The target is an SMI1/KNR4 family protein from Gemmata.

Target sequence: MKTPITETQWLTAGSWFPVCEAVQRRQNARKMRLFGCACCRRLGNLLTDERSFVAIEVAEQFADGAAKRAALIAAQVAARAAVNELGQTESKWEPDGWAANAVEMVVHGTAKIYFQLTATRAAEAIGQSRVRTNAAERAIQLSLLRDIFGNPFRPVAFSPSWRTSPVGAIASRMYESRDFGAMPILADALQDAGCDSTDILDHCRGEGSHARGCWVVDLVLGKA

Starting binder sequence: MSEADKNLVRVVLSVLTPDMDAYLGIDHDNPPPFEVSPEAEAKIRELFRIFHENPDPEKMREVV

Predicted complex (target, then binder):
């Protein structure tokens, strides 16, 4: 049965398929790839090869239009070589191999397909490493997906007048450093600028994870 | 479907069925396309549906 996802299901769903269907209908390849990158950056010390680190950066640059298809293809080839050099064959998968394979997937050309594959492989690597369960990692991934795609049932208007120098500076710093610890400070700056959107302010002050592609940060920075 | 589309569908199967048999027939030297045909996209959507609702490797292989 193909029932459209409800707002409550979007906000609380533990099931990936309805959420991914809603994401795919938005047709936002940039955000899909940034979500995959955010999942990959959670792999931590499971990634040991420079080619894997470079691939994540190239994928982020490609998503933001700073890298071209040729760079993405070159990063994919290099990321595949990193997987092969770990000895990850059909019969031998260790957590670091699963992690390298997730990164290889984030640099493939079809983000609308690979964002789910990237997330699946990343959660498997975490589960195999026993840092936390696969299910626990998948729950964190859903929080990141909501951070990036927002709430499709509640469109939020952003006033350009809220984009003051402090607001822009805080958002830019978080985006460039990938450290979103200042999200509550961004909320205070937005409020001082006249922002009265409870959706924006609650998102910034909430308990959720944030990443490049965060819907509030994207609104501040004027990104897709 | 093109050979690139068929490879993409097999890559998806290989990730969703952790049995390594799914790696057979994947052309790792032929990178996936930037465009996906509607037929390939429909098969991939069905694989994800089965995986997330009630994983069944045999049914997923039949989609391919």
């Amino acid at each position: 049965m193909k029932t459209p996802i409800t707002e409550t299901q979007w906000l609380t769903a533990g099931s990936w398929f309805p959420v991914c269907e809603a994401v795919q209908r938005r047709q936002n390849a940039r955000k899909m790839r940034l979500f995959g990158c955010a999942c990959c950056r959670r792999l931590g010390n499971l990634l040991t090869d420079e080619r894997s680190f470079v691939a994540i950066e190239v994928a982020e640059q490609f998503a933001d239009g700073a890298a071209k298809r040729a760079a993405l293809i070159a990063a994919q080839v290099a990321a595949r070589a990193a997987v092969n050099e770990l000895g990850q064959t059909e019969s031998k998968w260790e957590p670091d191999g699963w992690a390298a394979n997730a990164v290889e997937m984030v640099v493939h050309g079809t983000a609308k397909i690979y964002f789910q594959l990237t997330a699946t492989r990343a959660a498997e690597a975490i589960g195999q490493s026993r840092v936390r369960t696969n299910a626990a990692e998948r729950a964190i991934q859903l929080s990141l997906l909501r951070d990036i795609f927002g709430n499709p049932f509640r469109p939020v208007a952003f006033s350009p007048s809220w984009r003051t120098s402090p607001v822009g500076a805080i958002a830019s710093r978080m985006y460039e450093s990938r450290d979103f610890g200042a999200m509550p400070i961004l909320a205070d700056a937005l409020q001082d600028a006249g922002c009265d959107s409870t959706d924006i302010l609650d998102h910034c002050r909430g308990e959720g994870s944030h990443a490049r592609g965060c819907w509030v940060v994207d609104l501040v920075l004027g990104k897709a | 479907m093109s050979e690139a589309d068929k490879n993409l569908v097999r890559v998806v199967l290989s990730v969703l069925t952790p049995d390594m048999d799914a790696y057979l027939g994947i052309d790792h030297d032929n990178p996936p396309p930037f465009e996906v045909s509607p037929e390939a996209e429909a098969k991939i959507r069905e694989l994800f549906r089965i995986f997330h609702e009630n994983p069944d490797p045999e049914k997923m292989r039949e989609v391919v």

Every structure and effect described here is a computational prediction about the binding interface, not a measurement.

Q: The starting binder is the first template. Its loop residue P33 only grazes target G109 and T110. What does P33H do?

A: The predicted effect is strongly negative, and the variant cannot be placed reliably on the target. So slight a contact does little to explain this, though the loop may accommodate a histidine ring poorly. The template stays.

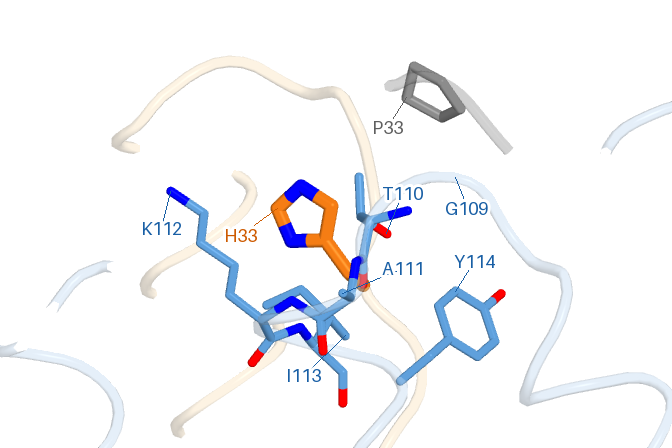
P33H overlaid on the template's pose near target G109 to Y114, with the old side chain gray, the new one orange and target residues blue. Only one of the repeated predictions is pictured each time, with dashes for its possible hydrogen bonds; the text follows the consensus of the predictions, so the two can differ.

Q: Binder F34, in the same loop, lies against target R69, L72, I73 and G109, while H52 in helix 3 rests on target W16 and F17. How do F34W and H52Q fare together?

A: The pair underperforms in silico and is dropped. W34 keeps the old partners and adds target F62, but Q52 no longer reaches W16, and binder R45 loses its salt bridge to target E21. A weakened helix 3 interface may outweigh the loop's gain, though neither replacement is tested alone.

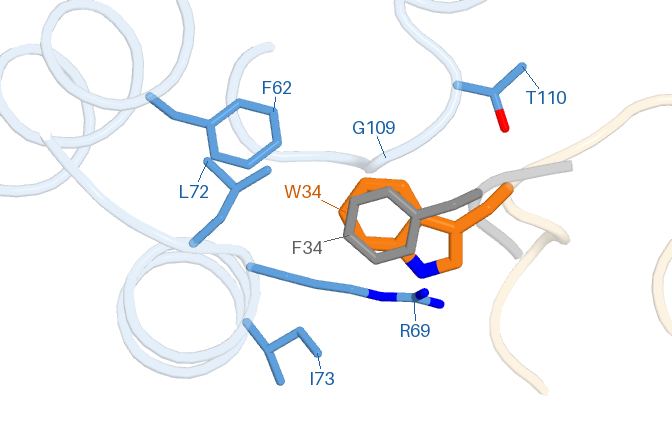
F34W beside target F62, R69, L72 and I73.

Q: In binder helix 1, V12 touches target L117. What follows from V12L?

A: The variant falls far below the template, with no dependable pose. Leucine is also hydrophobic but reaches farther, so the space against L117 may be too tight for it.

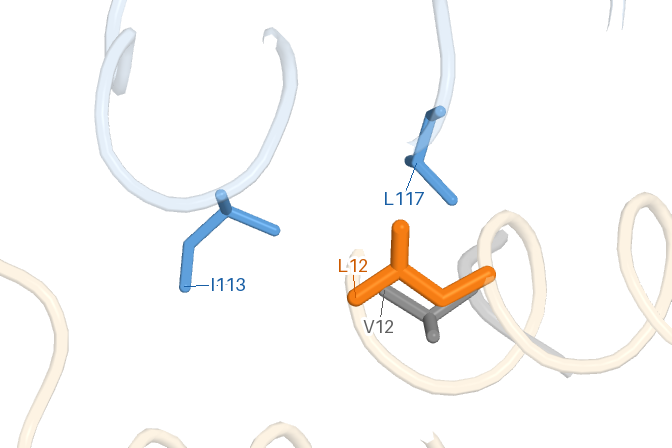
V12L overlaid on the template's pose, with target I113 and L117.

Q: Binder loop residue P18 brushes target W98, and E41 in helix 3 forms a salt bridge with target K112. What about P18I with E41F?

A: This step has a large negative predicted effect and yields no trustworthy pose. Phenylalanine cannot pair with the lysine's charge, and removing proline may loosen the loop. Either could be responsible.

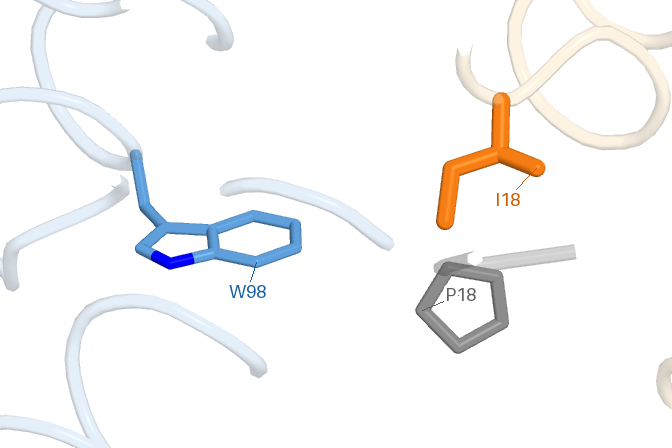
P18I overlaid on the template's pose next to target W98.

Q: Binder V15 sits in helix 1 among target M105, L117, T120 and R121, while loop residue P31 has no consistent partner. How does V15M with P31R compare?

A: It underperforms badly in silico, and its placement is uncertain. Methionine may crowd a site that fits valine, or arginine may disturb the loop. The template is unchanged.

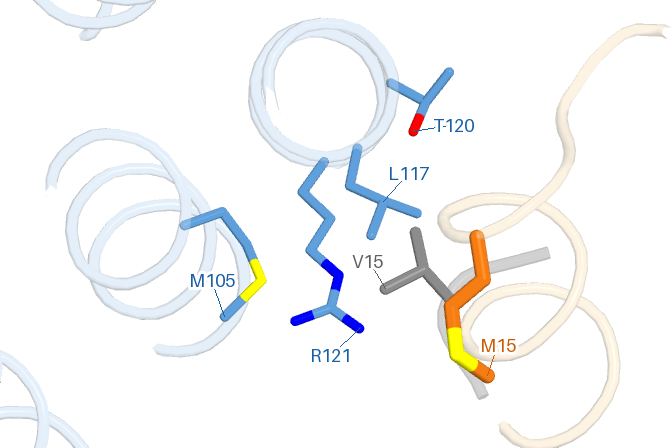
V15M among target M105, L117, T120 and R121.

Q: Binder H52 rests on target W16 and F17. What does H52L do alone?

A: The predicted effect is sharply negative, with no reliable pose. Hydrophobicity alone seems insufficient here. Leucine lacks both a flat ring to lay against these aromatics and a polar group.

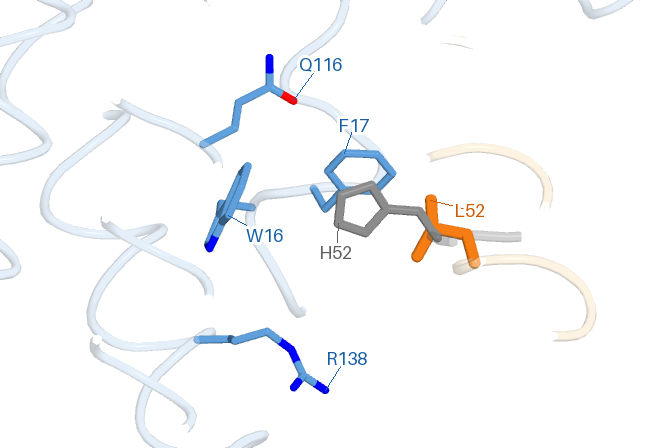
H52L near target W16, F17, Q116 and R138.

Q: Binder F34 contacts target R69, L72, I73 and G109, and binder E41 pairs with target K112. What happens with F34Y and E41P?

A: The variant heavily underperforms the template in silico and has no convincing placement. Proline removes the negative charge and may distort helix 3, although a cost from the tyrosine cannot be excluded.

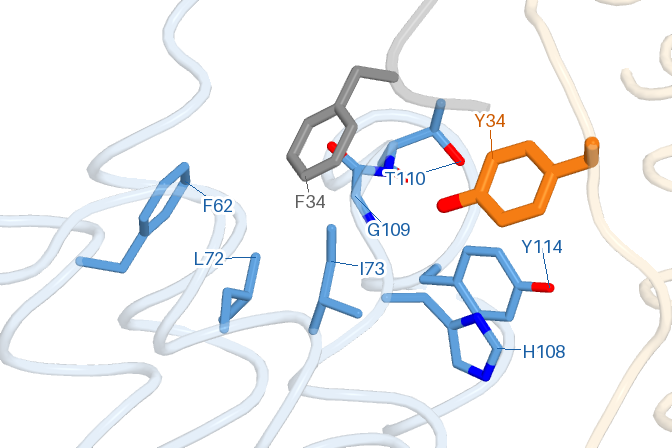
F34Y overlaid on the template's pose near target F62, L72, I73 and G109.

Q: Binder F48, in helix 3, lies against target F17, Q116 and L117. What is the effect of F48I?

A: It is predicted to be negative, so F48 stays. Isoleucine still touches F17 and Q116 but misses L117, suggesting that the longer aromatic side chain is needed to span this patch.

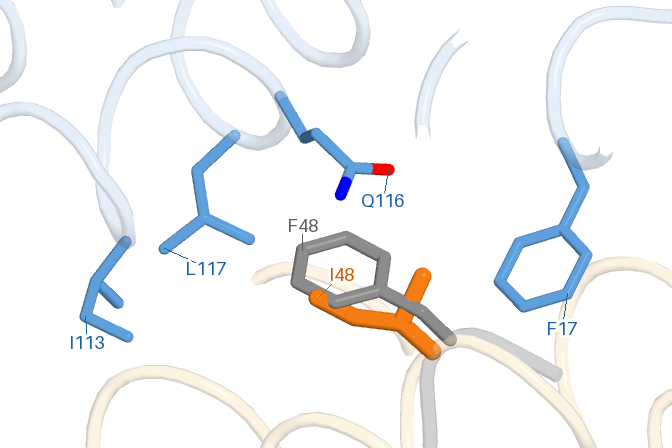
F48I with target F17, I113, Q116 and L117.

Q: Binder F34 leans on the target patch around R69, L72 and I73, and binder H52 on target W16 and F17. How do F34D and H52Y fare?

A: The pair outperforms in silico and becomes the template. D34 trades hydrophobic packing for a salt bridge with R69, while binder V36 leaves target T110. Y52 keeps both aromatic partners and adds a hydrogen bond to target R138. A ring with a polar tip plausibly suits that site better than glutamine or leucine, but the credit cannot be divided between the replacements.

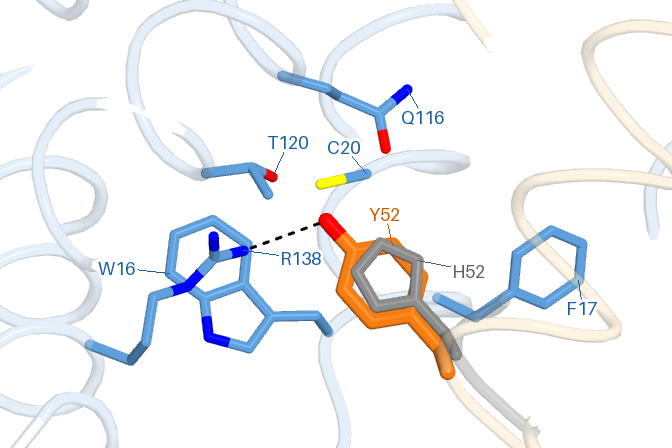
H52Y with target W16, F17, Q116 and R138.

Q: In this template, binder P33 has no steady partner, and I44 in helix 3 touches target I113. What do P33D and I44V bring?

A: The predicted effect is positive, and both are carried forward. D33 lightly meets target T110, and V44 keeps the I113 contact. Elsewhere, binder M20 gains target K92 and N101, binder D21 forms a salt bridge with K92, and binder Y23 leaves target W93. The benefit may come from this wider adjustment, since the local contacts change little.

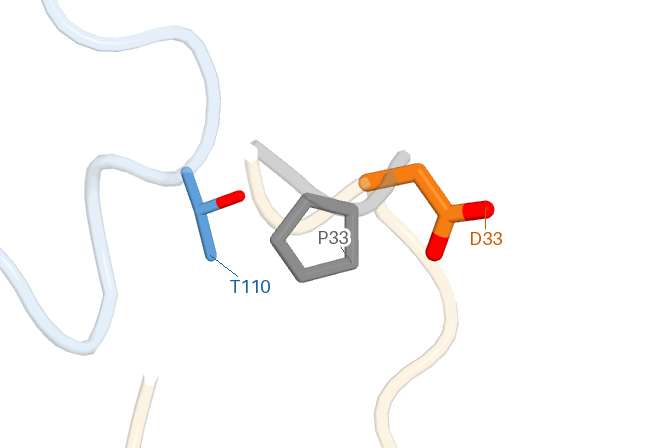
P33D beside target T110.

Q: Binder L8, in helix 1, contacts target I113 and Y114, and F51, in helix 3, contacts target T120. What about L8F with F51L?

A: Together they underperform by a wide margin in silico and are discarded. F8 keeps the same partners, L51 touches target F17 instead of T120, and binder R45 loses its packing on target F17 and E21. Redistributing bulk between the helices may change how they sit on the target.

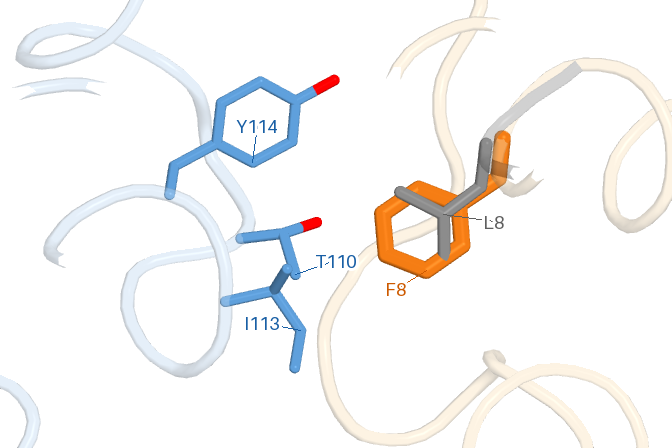
L8F near target T110, I113 and Y114.

Q: Binder loop residue P32 now only skims target T110. What does P32F do?

A: It outperforms in silico and gives a new template. F32 settles against target F62, R69, L72, I73 and G109, largely the patch that F34 once covered. Binder H28 gains contact with target H108, and binder N30 hydrogen-bonds to H108 and the G109 backbone, though a few contacts elsewhere lapse. The loop likely benefits from covering the hydrophobic patch while D34 still pairs with R69.

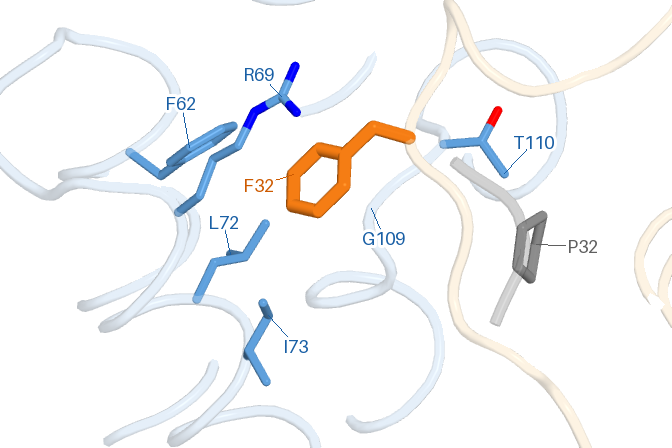
P32F, with the old binder overlaid on the new pose, at target F62, R69, L72, I73 and G109.

Q: Binder Y23, in helix 2, now hydrogen-bonds to target E104 and lies against E104 and M105. How does Y23Q compare?

A: The predicted effect is large and negative. Q23 makes only glancing contact with target R80 and R121, and binder M20 loses target N101. Glutamine can form hydrogen bonds, but apparently lacks the reach and flat surface that tyrosine uses here.

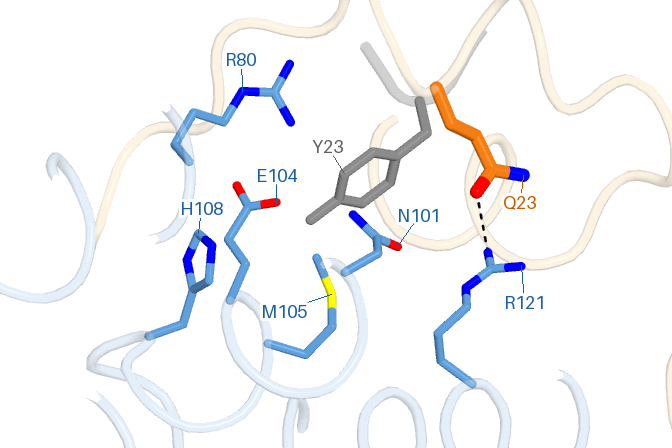
Y23Q near target R80, E104, M105 and R121.

Q: Y23F keeps the ring but removes the hydroxyl that bonds to target E104. What is the result?

A: The variant greatly underperforms in silico. F23 lies against target K92 instead of E104 and M105, and binder M20 again loses target N101. Since only the hydroxyl differs, its hydrogen bond probably holds the ring in place. Y23 stays.

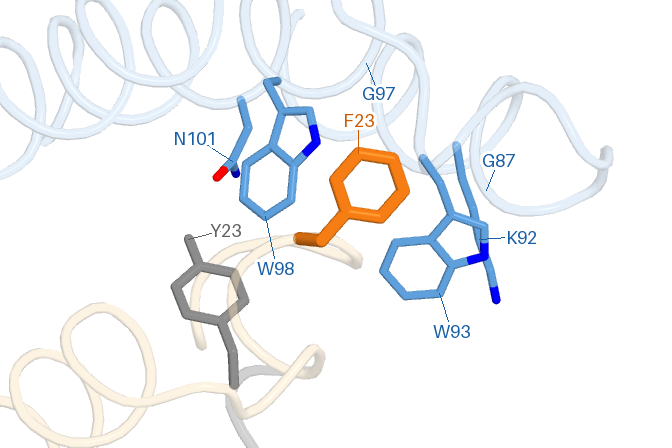
Y23F, with the old binder overlaid on the new pose, near target K92, W93, W98 and N101.

Q: Binder Y23 contacts target E104 and M105. Binder R45 forms a salt bridge with target E21, touches target F17 and sits against the like-charged target K2. What do Y23L and R45Y do?

A: Their predicted effect is strongly negative. L23 moves to target W93, and Y45 touches target F17 and Q24. The like-charge pairing is gone, but so are the bonds to E21 and E104. Given the other replacements of Y23, losing that tyrosine could be explanation enough.

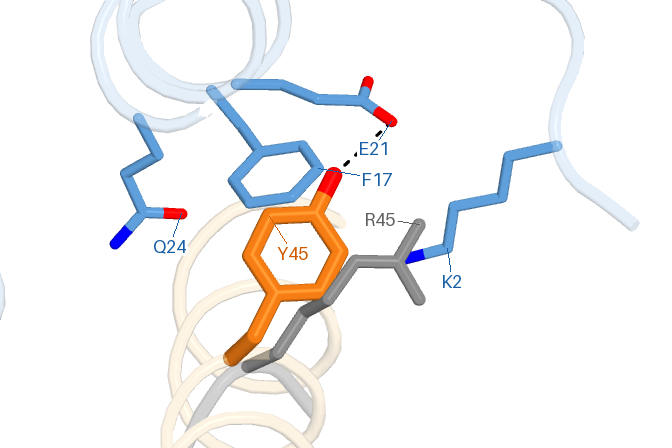
R45Y with target K2, F17, E21 and Q24.

Q: Binder V15 contacts target M105 and L117, and binder D34 pairs with target R69. How do V15N and D34W fare?

A: They underperform severely in silico, and the binder shifts on the target. N15 hydrogen-bonds to target R121 but leaves M105, while W34 merely grazes target T110. Binder Y23 also loses its bond to target E104. A polar group at a hydrophobic site and the lost salt bridge are both plausible causes.

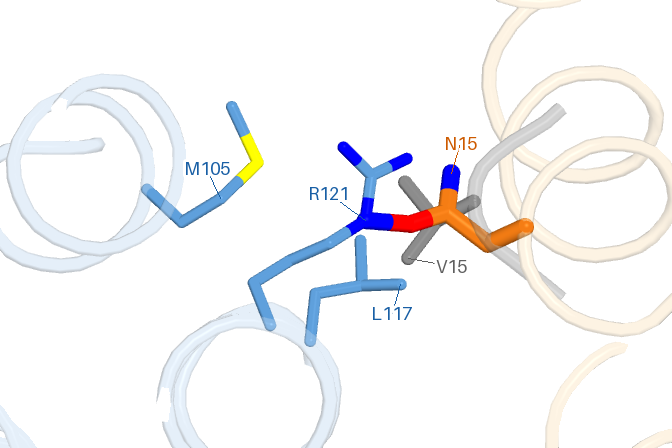
V15N with target M105, L117 and R121.

Q: Binder L8 touches target I113 and Y114, and binder F32 covers target F62, R69, L72, I73 and G109. What follows from L8Y with F32L?

A: The predicted effect is negative, and the template stands. Y8 loses Y114, L32 retains only R69 and G109, and the salt bridge from binder D34 to R69 disappears. Leucine may be too small for the patch, though Y8 could share the blame.

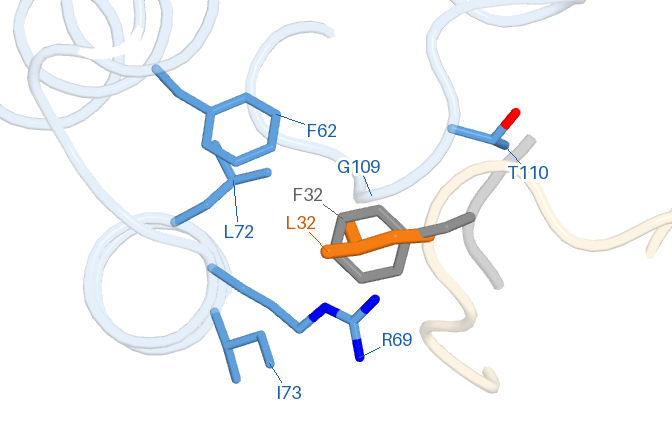
F32L at target F62, R69, L72, I73 and G109.

Q: What does F32I do alone at that same target patch around F62, L72 and I73?

A: It underperforms in silico. I32 touches only target R69, while binder H28, D33 and D34 lose interactions with target H108, T110 and R69, respectively. The phenyl ring seems both to fill the patch and to position the surrounding loop.

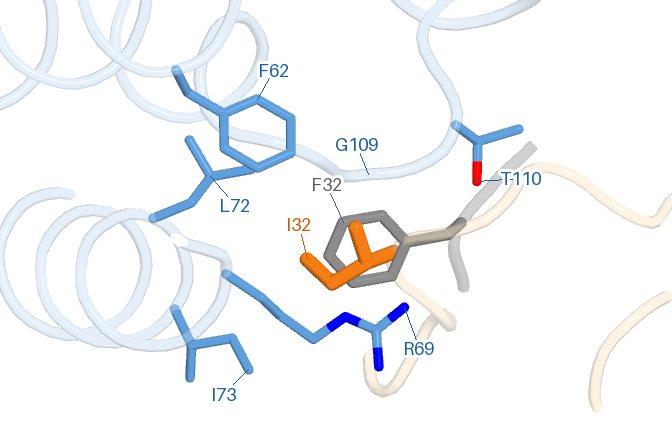
F32I at target F62, R69, L72, I73 and G109.

The best design overall is the template made by the P32F step. It carries P32F, P33D, F34D, I44V and H52Y, and far outperforms the starting binder in silico, with a confidently predicted interface.

Final binder sequence: MSEADKNLVRVVLSVLTPDMDAYLGIDHDNPFDDEVSPEAEAKVRELFRIFYENPDPEKMREVV

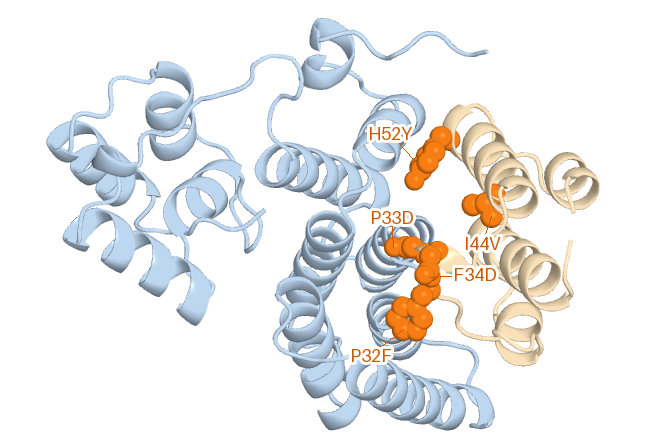
The final complex, with the target pale blue, the binder pale orange and side chains that differ from the start as orange spheres.

Against this target, the predictions favor a closely fitted hydrophobic core. Binder L8, V11, V12, V15 and V44 supply aliphatic side chains to target M105, I113, Y114 and L117, while binder F48 reaches across Q116 and L117. In the binder loop, they favor phenylalanine at 32 for the target's F62, L72 and I73 patch. Aspartates follow it, with D33 bonding to target T110 and the A111 and K112 backbone, and D34 pairing with target R69.

Tyrosine is favored where packing and hydrogen bonding meet: at binder 23 for target E104 and M105, and at binder 52 for target W16, F17, Q116 and R138. Binder E41 and R45 complement the charges of target K112 and E21, though the steps never isolate their value.

The predictions argue against leucine at binder 12 or 52, histidine at 33, aliphatic substitutes for F32 or F48, and losing the hydroxyl of Y23. Larger residues at 8, and longer or polar ones at 15, also fare poorly, but those warnings rest on paired replacements.